# A minibinder against a Brucella cytisi DUF600 protein

The starting design, a 74-residue minibinder, lays its first strand along a strand of its target, a DUF600 family protein from Brucella cytisi. All structures and outcomes here are computed, and none has been checked by experiment.

Target sequence: MSENMEMLERIARAITDDINVSRIDWTELSIVFSFEDDGFCSGHFGYAYDGDGRPTPFTLNSMDAEISASNYREWLRQDDDRGMIKMLFQFNRQSRKVQAAFEYDNSSRWQVTPANIDVITDELRPDLDAG

Starting binder: QEELLKKLLKAISPEVASLLAESVSLFAIEKKKDDDGDKYYIFYFYDKKRDEYFSYKAFEKDGKIFIEKRRLRQ

A model of the two together, with the target as the first chain:
């Protein structure tokens, strides 16, 4: 197993072990982490999707996933580059598939607003089925 | 942690519970940190009856819960 996959699995484990997440009926989830230039995770938000694709908003109780996400950001970063400012982390608990997307410039990427609430939960919905 | 989130929900719950009995839904939650590293939450609601979006910023300081309501632009 690659170092990259080990780091992604640490994030997934921190999320799935979180008490706030364990209380939700979900198959897939998305979390957007935000970072400052020094790698400090300044916040997050998430959606958990049930088998019918219905989203439930959530946040994490523990800091474990934010710490793991910051560690992953630092591992990816080159010496003098800024690093990502946001990460969309997606996970399917049945297939065990993980996907991460990175944003380096647009601080409003993936941000939920009144203007986009009708579509953003579909845009953030993972497509990580087994097959 | 989990206790802080529960305290914050209880603090806004009486006002929100009255609204939720009619037409208010929670559509997003953010957990954020300020420049000092102190945690706060933003709860985002839609009131279907009034066709309004609003949020609550909520945090705990010195054992007290502080809540700030803000009407969102559509």
């Amino acid at each position: 197993m690659s170092e990259n996959m080990e780091m992604l699995e640490r994030i997934a484990r921190a999320i799935t072990d979180d008490i706030n997440v364990s209380r939700i009926d979900w198959t897939e989830l998305s979390i957007v982490f935000s970072f400052e230039d020094d790698g400090f995770c300044s916040g997050h938000f998430g959606y958990a999707y049930d088998g019918d694709g219905r989203p439930t908003p959530f946040t994490l109780n523990s800091m474990d996933a934010e710490i793991s996400a910051s560690n992953y950001r630092e591992w990816l970063r080159q010496d003098d580059d800024r690093g990502m400012i946001k990460m969309l982390f997606q996970f399917n608990r049945q297939s065990r598939k993980v996907q991460a997307a990175f944003e380096y410039d647009n601080s409003s990427r993936w941000q939920v607003t009144p203007a986009n609430i009708d579509v953003i939960t579909d845009e953030l919905r993972p497509d990580l089925d087994a097959g | 942690q989990e206790e802080l989130l529960k305290k914050l929900l209880k603090a806004i719950s009486p006002e929100v519970a009255s609204l939720l009995a009619e037409s208010v839904s929670l559509f997003a939650i953010e957990k954020k940190k300020d420049d000092d590293g102190d945690k706060y939450y933003i709860f985002y609601f839609y009131d279907k009856k009034r066709d309004e979006y609003f949020s609550y910023k909520a945090f705990e300081k010195d054992g007290k819960i502080f809540i700030e309501k803000r009407r969102l632009r559509q």

Binder K31 and K33 pair backbone to backbone with target H44 and S42. Binder L26 and I29 rest against target P57, while binder F27, Y53 and L72 cover the target's hydrophobic patch of V112, P114 and I117. The binder's N-terminus lies beside a target helix bearing N20 and R23.

Each design mutates the incumbent, the best binder so far, and is compared with it. Mutations carry forward only when a design becomes the incumbent.

## F27L + R73Y

What does F27L + R73Y do? Predicted affinity is essentially unchanged. In the first strand, leucine keeps the backbone hydrogen bond to target Y47 and the contact with I117, but gives up V112. Binder loop residue R73 only grazes target P114, and tyrosine finds no lasting contact.

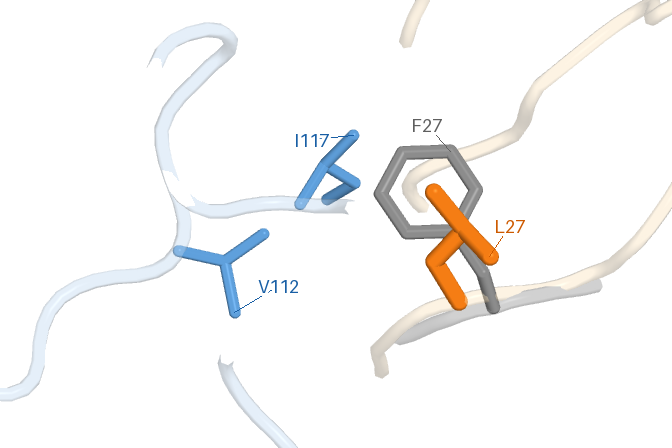
F27L beside target V112 and I117, with the old side chain gray, the new one orange and target residues blue. The close-ups each come from a single predicted structure, whose polar contacts are dashed; some don't hold up in repeat predictions, and the text doesn't count them.

## E2D + E30R

How does E2D + E30R fare? Predicted affinity is far lower, and the binder cannot be placed reliably. In the incumbent, E2 forms a salt bridge with target R23, while E30 lies against target F45 and hydrogen-bonds to Q111. Shortening one glutamate, reversing the other's charge, or both could be responsible.

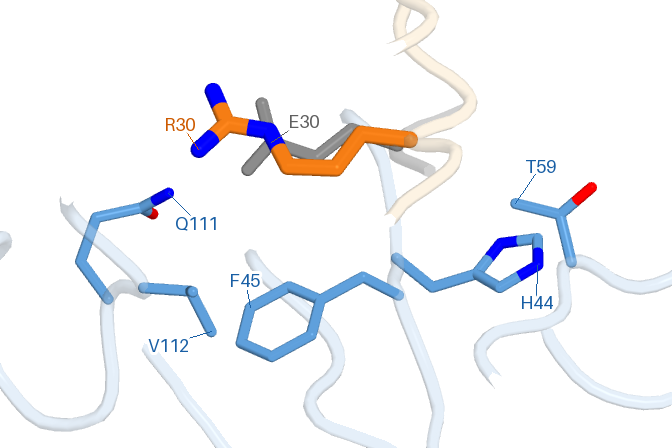
E30R, laid onto the earlier design's pose, near target H44, F45 and Q111.

## L5M + D35K

What follows from L5M + D35K? The pair is predicted to stabilize the complex, and this design becomes the incumbent. In the first helix, methionine only brushes target N20 and T59, as leucine does, and neither residue at loop position 35 holds a contact. The contacts do not explain the gain.

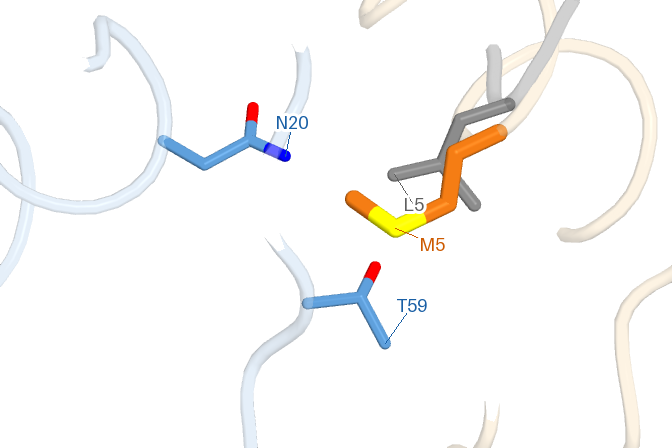
L5M beside target N20 and T59.

## K32R + L72P

Does K32R + L72P change the prediction? Yes, predicted affinity is lower. Arginine, like lysine, only skims the target strand. Proline removes the fourth strand's contact with target P114, and binder E2 loses target I19 and R23. Lacking a backbone NH, proline may distort its strand, though neither mutation is tested alone.

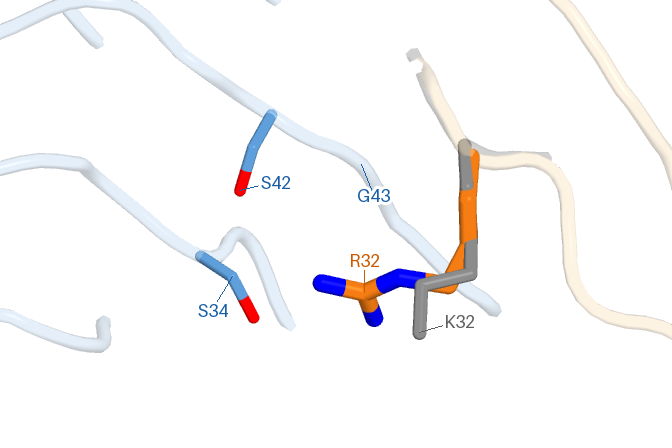
K32R near target S34, S42 and G43.

## E2K + L72W

What happens with E2K + L72W? These mutations are predicted to destabilize the complex. Tryptophan extends from target P114 onto V112 and T113, but lysine loses target I19 and R23 and scarcely reaches N61. A positive charge near the target's arginine may be unwelcome.

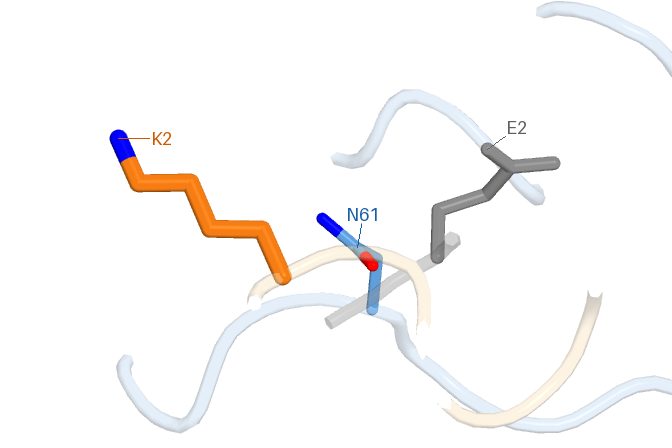
E2K near target N61, with the old binder laid onto the new pose.

## K33M + L72W

And K33M + L72W? Predicted affinity stays about level. Methionine keeps target F40 and the S42 backbone pairing and adds M63, but loses the E66 salt bridge and C41 hydrogen bond. Binder E2 also loses target I19 and R23. Tryptophan makes the same contacts as before, which points toward E2K in the previous decline, though E2's lost contacts alone seem insufficient to explain it.

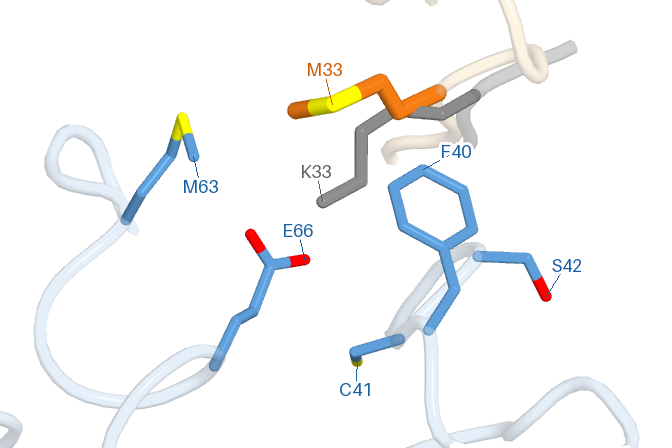
K33M among target F40, C41, S42, M63 and E66.

## F27K + Y53T

What is the effect of F27K + Y53T? Predicted affinity hardly moves. Both new residues still meet target I117, but position 27 releases target V112, and position 53, in the third strand, releases target P114. Binder Y44 and L26 pick up target V112 and P57, respectively, perhaps compensating for the missing rings.

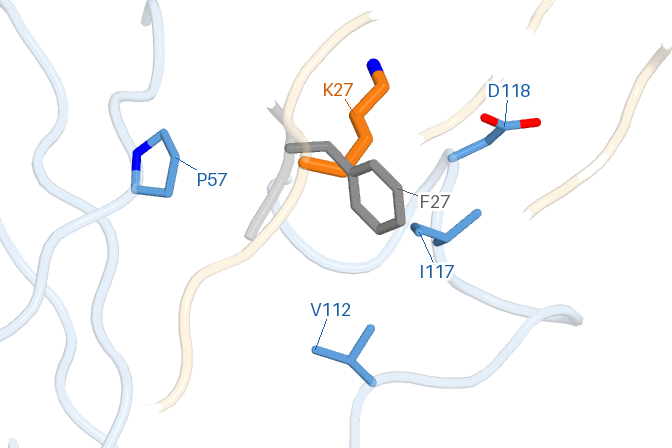
F27K near target P57, V112, I117 and D118.

## I29W + K33F

How does the complex respond to I29W + K33F? The pair is predicted to destabilize it severely, leaving no trustworthy placement. The incumbent's I29 fits against target P57 and T59, and its K33 pairs with target E66. Bulky rings may crowd the paired strands. Since the K33M design tolerates losing that salt bridge, charge alone is an unlikely cause.

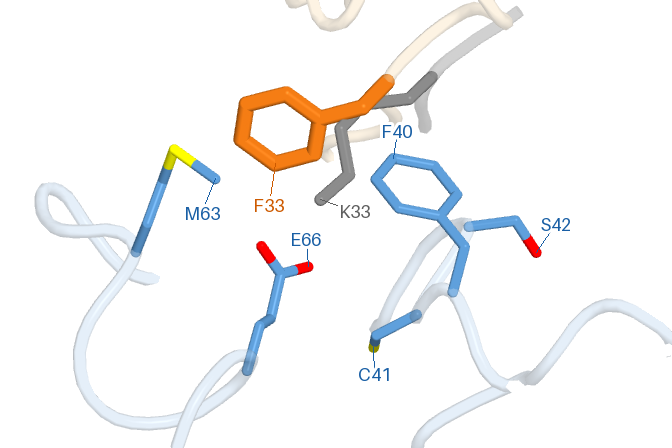
K33F with target F40, M63 and E66.

## K32R + Y41M

Where does K32R + Y41M lead? To lower predicted affinity. Arginine remains marginal at target S42 and G43, while methionine in the second strand sits closer against target T59. Binder E2 loses target I19, and binder K6 is no longer near target R23. These contacts offer no clear cause. K32R now appears in two declines, but never alone.

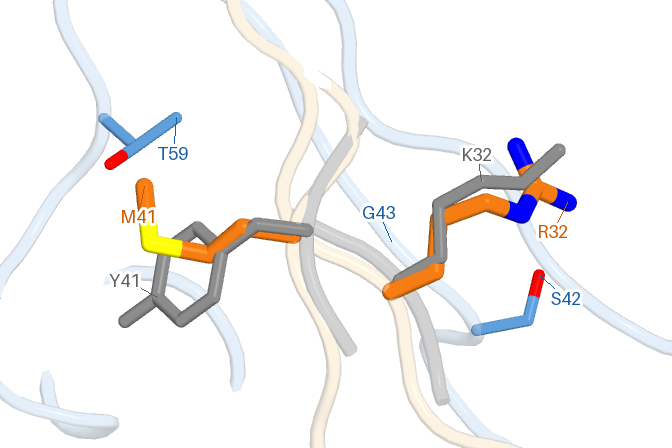
K32R + Y41M beside target S42, G43 and T59.

## E2D + E30H

What comes of E2D + E30H? Predicted affinity is much lower, with no dependable binding arrangement. The incumbent's E2 engages target I19, R23 and N61, and its E30 meets target F45. Both designs that replace E30 also carry E2D, so the two positions' effects cannot be separated.

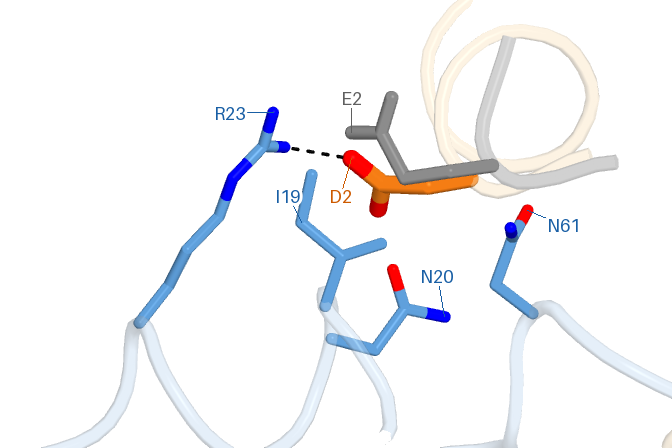
E2D with target I19, N20, R23 and N61.

## K6Q + K33R

How does K6Q + K33R compare? Predicted affinity is higher, making this design the incumbent. Glutamine removes a positive charge near target R23, plausibly easing repulsion. Arginine retains target F40, the S42 pairing and the E66 salt bridge while reaching M63. Either mutation may contribute. Elsewhere, binder L26 gains target P57, and binder E2 lets go of target I19 and R23.

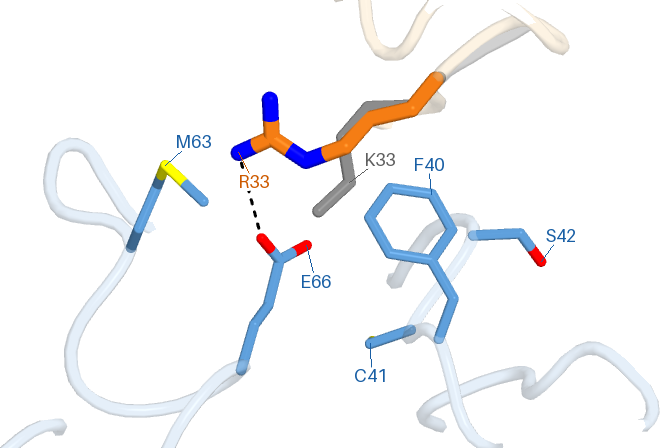
K33R among target F40, S42, M63 and E66.

## F27V + K31L

Does F27V + K31L make a difference? Predicted affinity is about the same. Valine keeps target Y47 and I117 but loses V112. Leucine preserves the pairing with target H44 and the packing against H44 and T59, without lysine's hydrogen bonds to the L60 and N61 backbone. Binder K35 gains target F40 and a salt bridge to D38, possibly offsetting this.

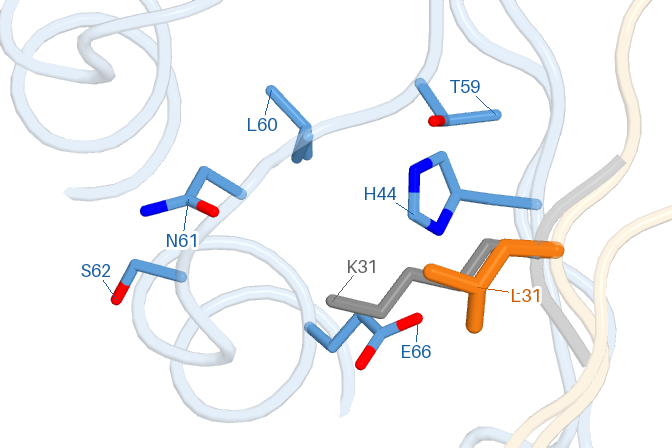
K31L beside target H44, T59, L60 and N61.

## E3T + Y41H

What does E3T + Y41H bring? It is predicted to stabilize the complex, and both mutations carry forward. In the N-terminal loop, threonine trades glutamate's salt bridge with target R23 for a hydrogen bond to N20 and close contact with N20 and N61. Histidine nestles against target T59 and hydrogen-bonds to it, where tyrosine only grazes it. Binder M5 also settles onto target N20, F58 and T59, suggesting that the smaller polar residues together allow a closer fit.

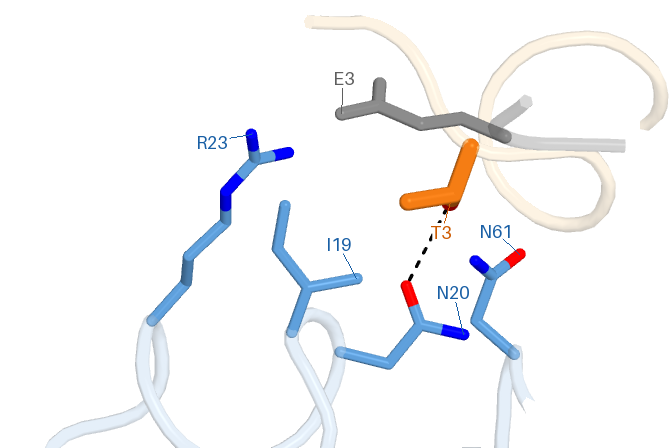
E3T near target I19, N20, R23 and N61.

## K31F + L72Q

What about K31F + L72Q? Predicted affinity shows no clear change. Phenylalanine keeps target H44 and T59 and exchanges lysine's side-chain hydrogen bonds for contact with target M63 and E66. Glutamine draws back from target P114. The gains and losses may cancel.

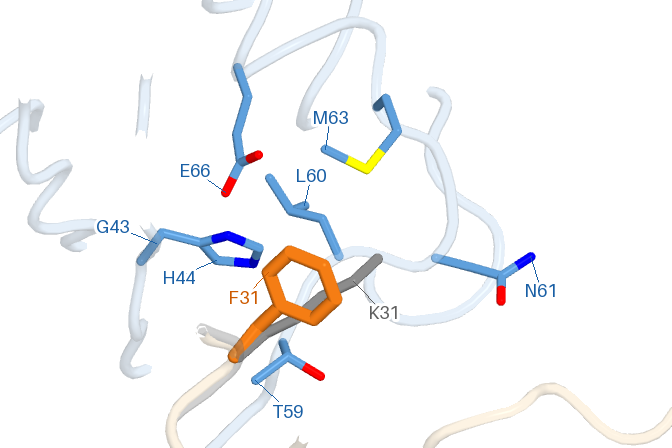
K31F among target H44, T59, M63 and E66.

## F27Y + A28Q

How does F27Y + A28Q turn out? Predicted affinity holds roughly steady, as do most contacts. Tyrosine engages target Y47, V112 and I117 as phenylalanine does, and glutamine takes over alanine's contact with V112. Binder L72 slips off target P114.

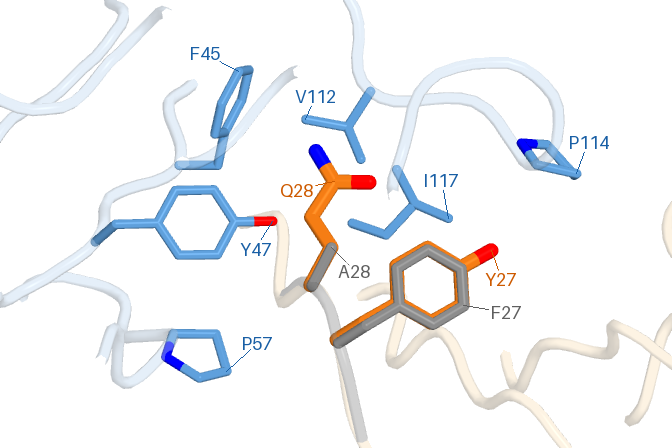
F27Y + A28Q near target Y47, V112, P114 and I117.

## F27V + K31L with T3 and H41

What does F27V + K31L do on this incumbent? Again, predicted affinity is little changed. The contact with target V112 and the hydrogen bonds to L60 and N61 disappear, the strand pairing persists, and binder K35 once more reaches target D38 and F40.

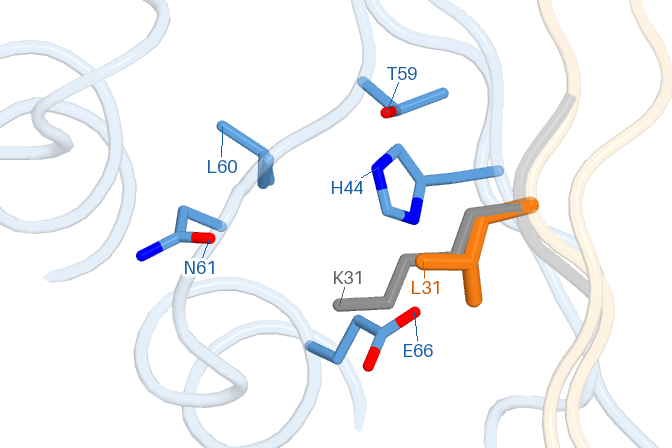
K31L with target H44, T59, L60, N61 and E66.

## What this target wants

The best design combines E3T + L5M + K6Q + K33R + D35K + Y41H. Its predicted affinity is far higher than the starting design's, and its interface is modelled with confidence.

Final binder: QETLMQKLLKAISPEVASLLAESVSLFAIEKKRDKDGDKYHIFYFYDKKRDEYFSYKAFEKDGKIFIEKRRLRQ

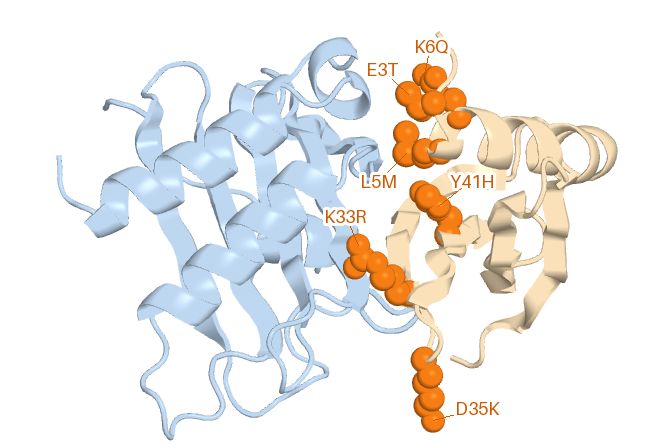
The final complex, with the target pale blue, the binder pale orange and side chains that differ from the start as orange spheres.

The predictions favor a binder strand whose backbone bonds to target S42, H44 and Y47. Along it, they favor keeping I29 against target P57 and T59, E30 against target F45, and a long positive side chain at position 33 spanning target F40 and E66. Binder position 31 accepts lysine, leucine or phenylalanine, all offering nonpolar surface to target H44 and T59. The hydrophobic patch appears forgiving, with varied side chains tolerated at binder positions 27, 53 and 72.

Around target N20, R23 and T59, the favored combination is polar T3, Q6 and H41 for hydrogen bonds, with flexible, hydrophobic M5 packed alongside.

The predictions most disfavor E2D combined with replacement of E30, and large rings at positions 29 and 33 together. Designs carrying E2K, or K32R with L72P or Y41M, also have lower predicted affinity. Because every mutation arrives in a pair, preferences at single positions remain inferences.